Mutational analysis of a minibinder against a Roadblock/LAMTOR2 domain

The target was a Roadblock/LAMTOR2 domain-containing protein from Tylenchomorpha.

Target sequence: MLKTRALDAFLGEVVGGGVAGIVLFNKDGLTVSRALDNSRGGGNVYSALLANIWETFERHGVRDELKEVVIGCENGTVVLTRVASMLLAVLGTEDAPLGVLLVKLHALVDQLKIPLSAIST

Starting binder sequence: MSSIPRRRIRFELELRGSSGRILRIAEDRSGEVVIEYFGPDEELSPEDLAQIVRLARQAHRLLDAAFRRQAQ

A model of the two together, with the target as the first chain:
Amino acid sequence: MLKTRALDAFLGEVVGGGVAGIVLFNKDGLTVSRALDNSRGGGNVYSALLANIWETFERHGVRDELKEVVIGCENGTVVLTRVASMLLAVLGTEDAPLGVLLVKLHALVDQLKIPLSAIST
Amino acid sequence: MSSIPRRRIRFELELRGSSGRILRIAEDRSGEVVIEYFGPDEELSPEDLAQIVRLARQAHRLLDAAFRRQAQ
């Protein structure tokens, strides 16, 4: 069983340099692990909203399999993808280049794919 | 061609699939919405488009508020 604290620490190593936070959550919107600049809470807010966005667009029957969602807001950016049976989001500051966020997202997927697959079995 | 410059966009949402971009929704600062569909010739229904726009606006509102609280 993957330990939440170890996973939180691992994600925390990626925060900084334009990465404001990282949230790992299941398809029901429940947070499994998180690392946020400010630990004021709010991981569940992102998780619940982003899971709903993912499910809604996946359900609307776009012909191609949904691989990524990119959301640009005035005050930040979210890049979101699936890894194993879960969802992973990288939150970027308004200054963060999208390319940097995507590189970090993809690197995290590569590193988490096997550990998270063991949980879902 | 890249997205509309960030200064003119209130929000944008882009769905990506195995073949590349599927759908992009952007709202400019005047409130006008642009929808770009990159998928096969099959069209989305008007109902699907309306729901997708509504969800994108809800997502923007909630996420931007969350970002503002985090910056406080």

All structures here were modelled, so every effect on binding is a prediction rather than a measurement.

The first binder mutant, Glu42Lys/Leu62Met, left computed binding about the same and was not kept. Reversing the charge at loop position 42 replaced a salt bridge to target Arg63 with simple packing. On the binder helix, methionine lay against target Leu49 as leucine had, one hydrophobic side chain standing in for another.

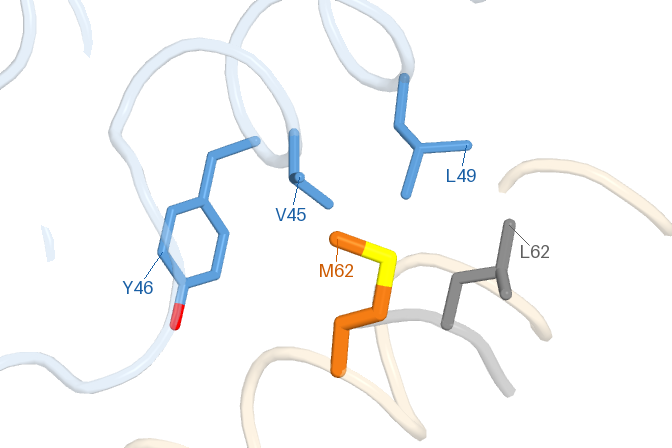
Leu62Met, with the old side chain gray, the new one orange, and target Val45, Tyr46 and Leu49 blue. Dashes in these pictures mark polar contacts in a single prediction; a bond that most other predictions lack is treated as absent in the text.

Ile22Leu/Leu63Val also made little difference to the modelled interaction, and the parent sequence stood. Leu22, on the binder's second strand, preserved contacts with target Val62 and Asp64. In the helix, the shorter Val63 still reached target Leu49, Ile71 and Cys73, though no longer Tyr46, Leu50 or Val78.

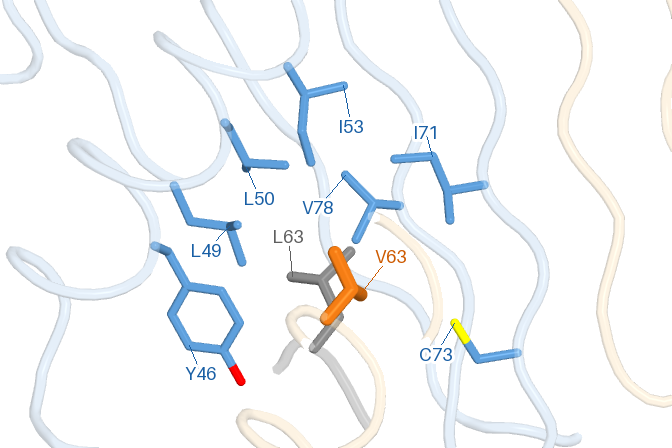
Leu63Val among target Tyr46, Leu49, Leu50, Ile71, Cys73 and Val78.

With Leu13Gln/Arg29Leu, the modelled interface deteriorated, and the pair was dropped. Leu13, on the binder's first strand, had touched target Phe57 and Ile71, whereas polar glutamine retained only Ile71. Loop position 29 lost its salt bridge to target Glu74. Either loss could have contributed.

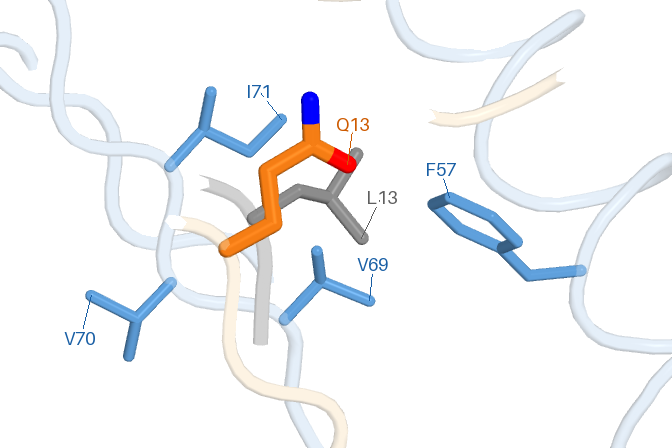
Leu13Gln beside target Phe57, Val69, Val70 and Ile71.

Arg29Lys/Gln51His left computed binding level and was set aside. Lys29 made no steady target contact, and histidine at helix position 51 gave up a hydrogen bond to target His60. Since the bridge to target Glu74 disappeared here without evident cost, Leu13Gln seemed the likelier cause of the preceding decline.

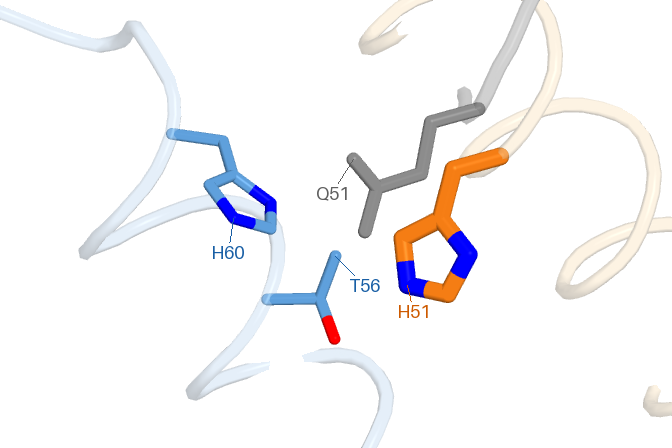
Gln51His near target Thr56 and His60.

The helix mutations Asp48Ser/Leu62Phe produced no clear change in the modelled interaction, so neither was retained. Serine only grazed target His60, where aspartate had rested. Phenylalanine met target Leu49 just as leucine did, its larger ring finding no additional partner.

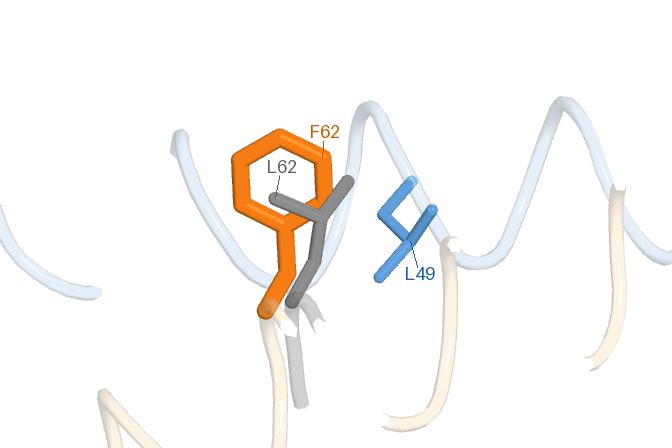
Leu62Phe beside target Leu49.

For Leu13Tyr/Ala66Phe, computed binding again held steady, and the parent sequence remained. Tyr13 kept target Phe57 and Ile71 and added Ile53. On the helix, Phe66 extended its packing from target Tyr46 to Ala20, Leu36 and Leu91, but the backbone hydrogen bond to Tyr46 vanished. Broader contact thus brought no net predicted gain.

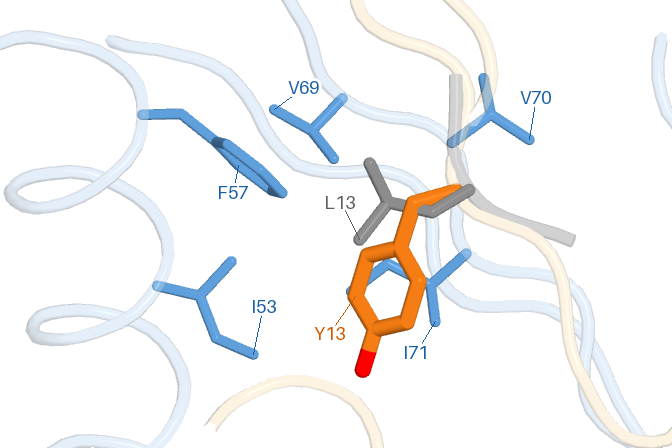
Leu13Tyr with target Ile53, Phe57 and Ile71.

Asp48Glu/Asp64Glu made the modelled interaction stronger and became the parent sequence. Each mutation lengthened an acidic helix side chain by one carbon. Glu48 exchanged packing against target His60 for a salt bridge to Arg63, while Glu64 maintained hydrogen bonds to target Asn75, left Cys73 and stayed near the like-charged Glu74. The new bridge was a plausible source of the gain, although neither mutation was tested alone.

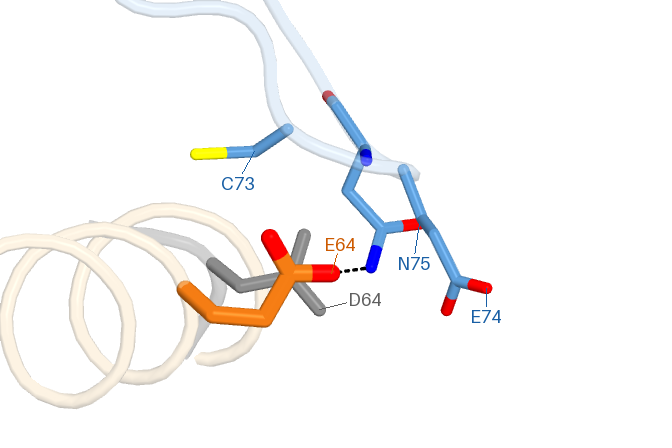
Asp64Glu alongside target Cys73, Glu74 and Asn75.

When Ile22Phe/Glu64Arg was introduced, computed binding went down, and the mutant was discarded. Phe22 contacted target Leu66 in place of Val62 and Asp64. Arg64 might have been expected to pair with target Glu74, but it formed no such bridge and lost the hydrogen bonds to Asn75. Those bonds may have mattered more than complementary charge.

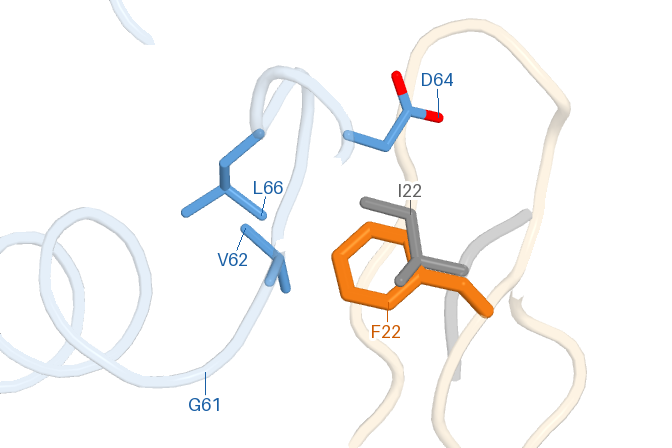
Ile22Phe near target Val62, Asp64 and Leu66.

Phe11Trp/Arg16Asp, both on the first strand, had little effect on computed binding and was not adopted. Either ring at position 11 merely brushed target Gly72. Asp16 replaced a salt bridge to target Glu68 with a close pairing of like charges, yet its backbone stayed hydrogen bonded to Lys67 and Glu68. A new backbone bond between binder Ser18 and target Glu65 may have compensated.

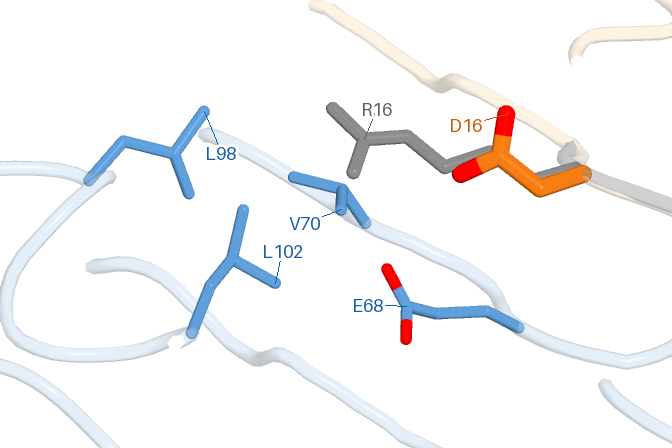
Arg16Asp with target Glu68, Val70, Leu98 and Leu102.

Glu43Asp/Arg68Pro weakened the modelled interaction and was rejected. The original residues had only skimmed target Arg63 and Asn75, respectively; now loop residue Asp43 had no steady partner and Pro68 grazed target Arg40. The binder shifted, its helix losing contacts with target Tyr46, Leu49 and Ile53. Proline, which lacks a backbone amide hydrogen, may have disturbed that helix.

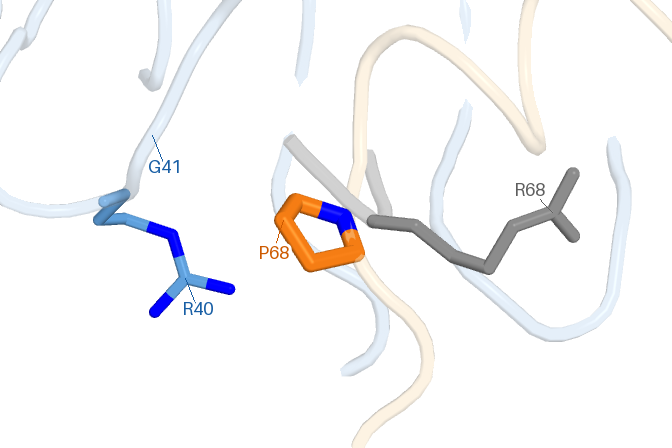
Arg68Pro near target Arg40 and Gly41, with the old binder superimposed on the new pose.

With Arg16Asp/Ala71Gln, computed binding went down sharply, leaving the parent sequence in place. Helix position 71, previously free, touched target Asn75, but Asp16 lost both the salt bridge and the backbone bonds. The binder moved, parting its Glu12 from target Gly72 and its Leu13 from target Phe57 and Ile71. Because Arg16Asp had been tolerated alongside Phe11Trp, it could not simply take all the blame.

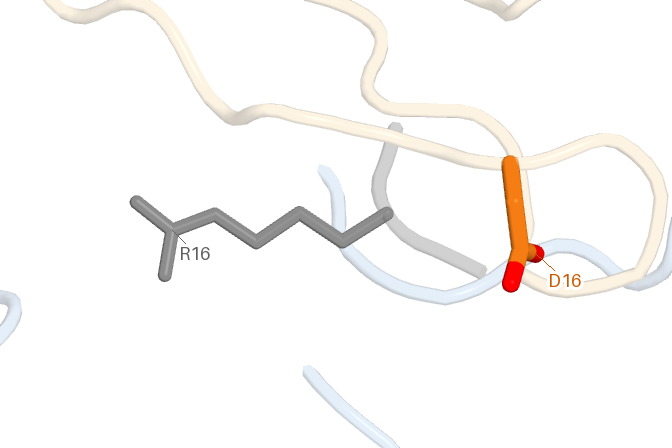
Arg16Asp, with the old binder superimposed on the new pose and no target residue close enough to draw.

Glu14Ile/Gln70Glu improved the modelled interface, and both mutations were carried forward. Ile14 kept the backbone hydrogen bond to target Val70 and added packing against it, as suits a branched hydrophobic residue on a strand. Near the helix end, Glu70 traded a backbone bond to target Asn38 for contact with Arg40 and a hydrogen bond to Tyr46. Either site could have supplied the gain.

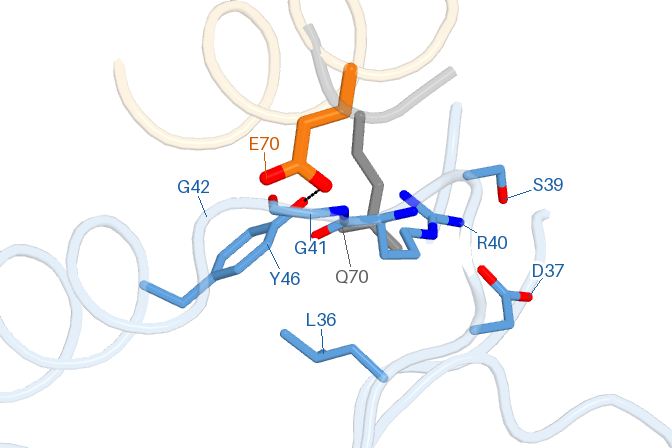
Gln70Glu among target Ser39, Arg40, Gly41 and Tyr46.

In the Arg16Leu/Leu63Lys mutant, the modelled interaction became much weaker, and the pair was abandoned. Leu16 retained its backbone bonds and lay against target Glu68 and Val70, without the salt bridge. Binder Leu63 had nestled among target Tyr46, Leu49, Ile71, Cys73 and Val78; lysine kept only Ile71, and the binder shifted. A charge was probably ill suited to this hydrophobic patch.

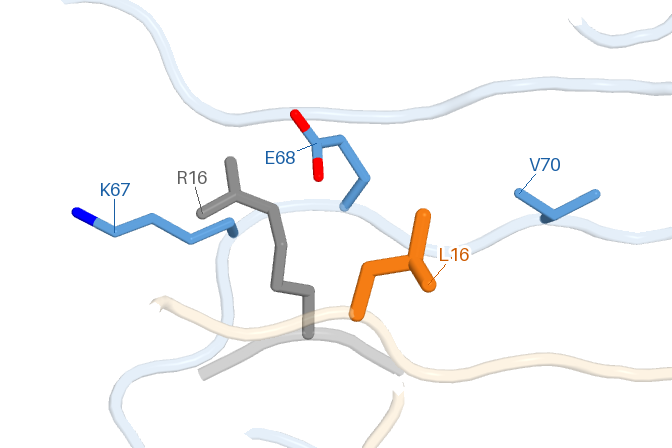
Arg16Leu beside target Lys67, Glu68 and Val70.

Ser18Ala/Gln51Leu left computed binding essentially unchanged and was not kept. In its loop, Ala18 preserved contacts with target Glu65 and Lys67 and added a backbone hydrogen bond to Asp64. Leu51 settled against target His60, which glutamine had scarcely reached. The contacts did not explain the absence of a gain.

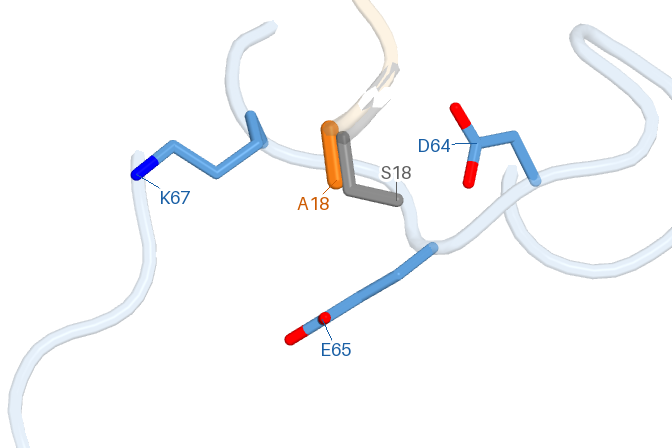
Ser18Ala with target Asp64, Glu65 and Lys67.

After Phe11Tyr/Phe67Tyr, the modelled interaction was about as strong as before, and the parent sequence stayed. Position 11 still hardly met target Gly72. Helix residue Phe67 had contacted target Tyr46, Cys73, Asn75, Gly76 and Val78, but tyrosine retained only Asn75, which binder Glu64 released. A new hydrogen bond from binder Arg6 to target Thr77 may have offset these losses.

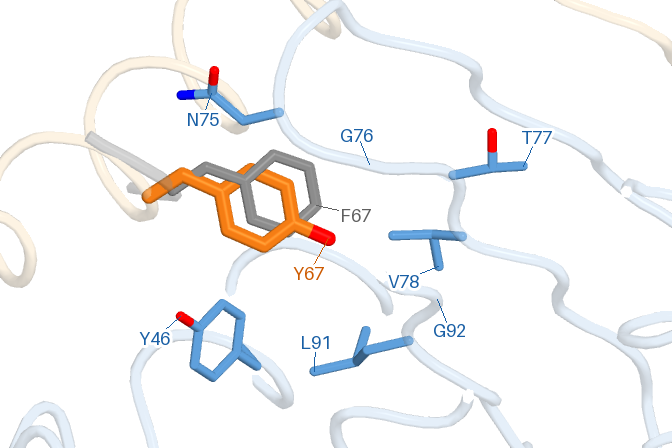
Phe67Tyr among target Tyr46, Asn75, Gly76, Thr77 and Val78.

The conservative pair Arg21Lys/Ile52Val barely altered computed binding and was passed over. Strand position 21 lost only glancing contacts with target Val62, Arg63 and Asp64. On the helix, Val52 kept target His60 and added Phe57, suggesting that a smaller hydrophobic residue sufficed.

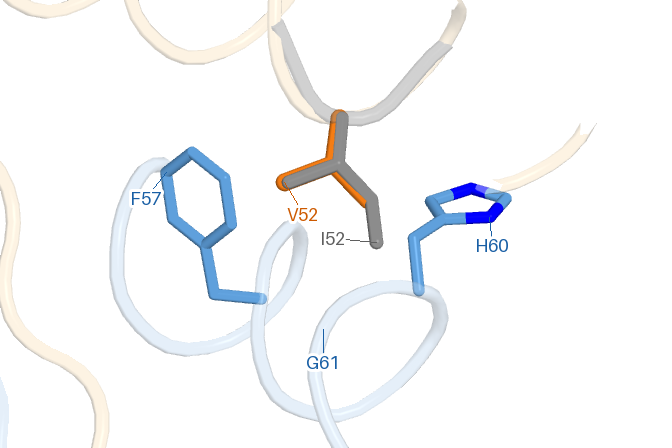
Ile52Val near target Phe57, His60 and Gly61.

Leu63Met/Glu70Lys caused the modelled interface to deteriorate and was dropped. Met63 gained target Leu50 and Ile53 at the expense of Cys73 and Val78. Lys70 lost its packing and hydrogen bond with target Tyr46 and lay against Gly41 and the positively charged Arg40. Altered shape at 63 or the charge reversal at 70 could have been responsible.

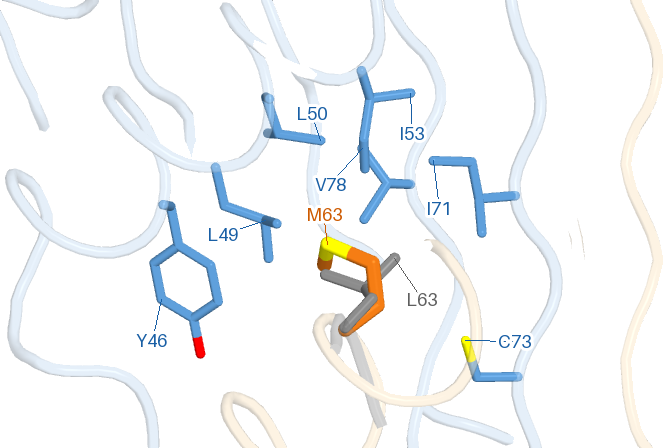
Leu63Met among target Tyr46, Leu49, Leu50, Ile53, Ile71, Cys73 and Val78.

With Arg8Ala/Leu63His, computed binding went down, and the parent sequence was retained. Loop position 8 had no steady target contact before or after. His63 kept target Cys73 but left the rest of the hydrophobic patch for Asn75 and Gly76 as the binder shifted. As with lysine, a polar side chain seemed a poor match here.

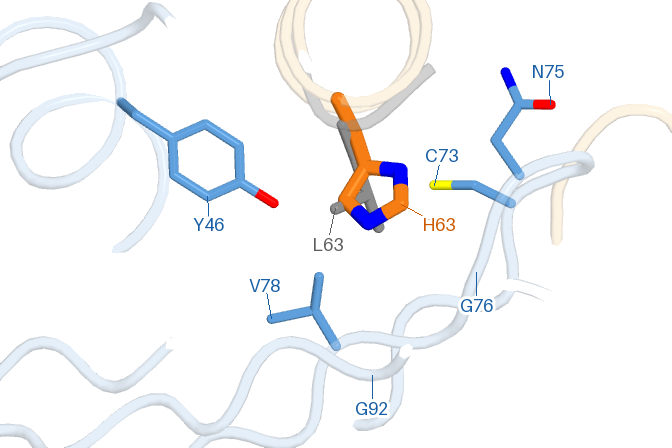
Leu63His near target Tyr46, Cys73, Asn75 and Gly76, with the old binder superimposed on the new pose.

Glu12Thr/Glu64Gln raised computed binding and became the parent sequence. Thr12, a residue type that favors strands, preserved the backbone hydrogen bond to target Gly72. Gln64 gave up bonds to the target backbone but still hydrogen bonded to Asn75, without placing a negative charge beside target Glu74. Relief of that repulsion was a reasonable explanation, though threonine may also have helped.

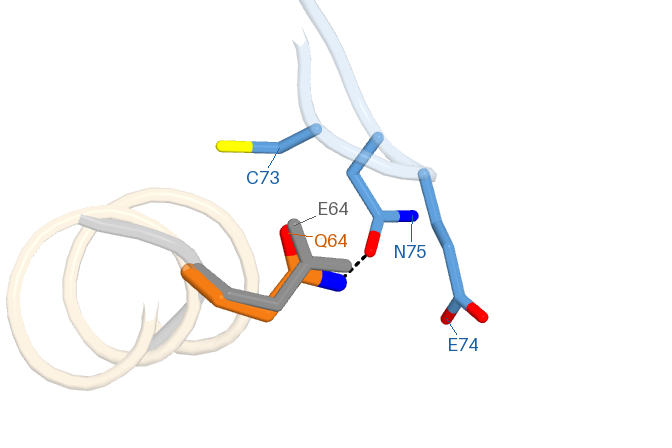
Glu64Gln alongside target Cys73, Glu74 and Asn75.

This last mutant was the best design overall, carrying Glu12Thr/Glu14Ile/Asp48Glu/Asp64Gln/Gln70Glu relative to the start. Its modelled interaction was far stronger than that of the starting binder, and its interface was predicted with confidence.

Final binder sequence: MSSIPRRRIRFTLILRGSSGRILRIAEDRSGEVVIEYFGPDEELSPEELAQIVRLARQAHRLLQAAFRREAQ

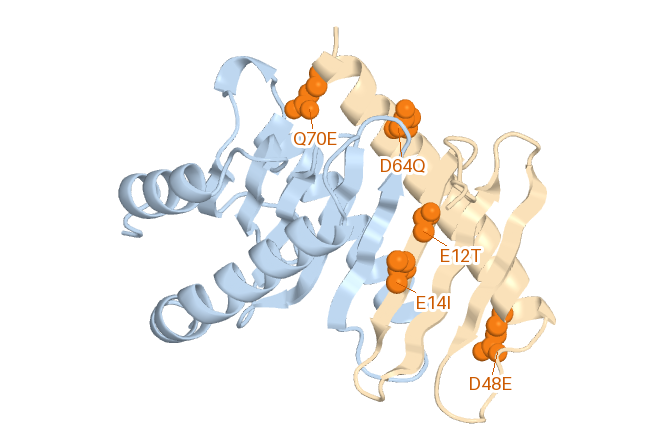
The final complex, with the target pale blue, the binder pale orange and side chains that differ from the start as orange spheres.

Against this target, the predictions favor a binder strand whose backbone at positions 12, 14 and 16 pairs with target Gly72, Val70, Glu68 and Lys67, followed by a loop that hydrogen bonds to target Asp64 and Glu65. Hydrophobic side chains at binder positions 13 to 15 cover target Phe57 and Val69 to Ile71. Along the binder helix, Leu55, Ala59, Leu62, Leu63 and Phe67 meet a largely nonpolar target surface that includes Tyr46, Leu49, Ile53, Phe57 and Val78. Position 63 appears to need an aliphatic residue, with leucine retained and valine tolerated.

Around this core, the predictions favor binder Glu48 near target Arg63, a neutral hydrogen bonding residue at 64 near target Glu74 and Asn75, and binder Glu70 near target Arg40 and Tyr46. They disfavor glutamine at binder position 13, lysine or histidine at 63, arginine at 64, lysine at 70, proline in the helix and the combination Arg16Asp/Ala71Gln, while extra bulk at 11, 62 or 66 offers no evident benefit. Because every mutant carried two mutations, each single-residue preference remains an inference.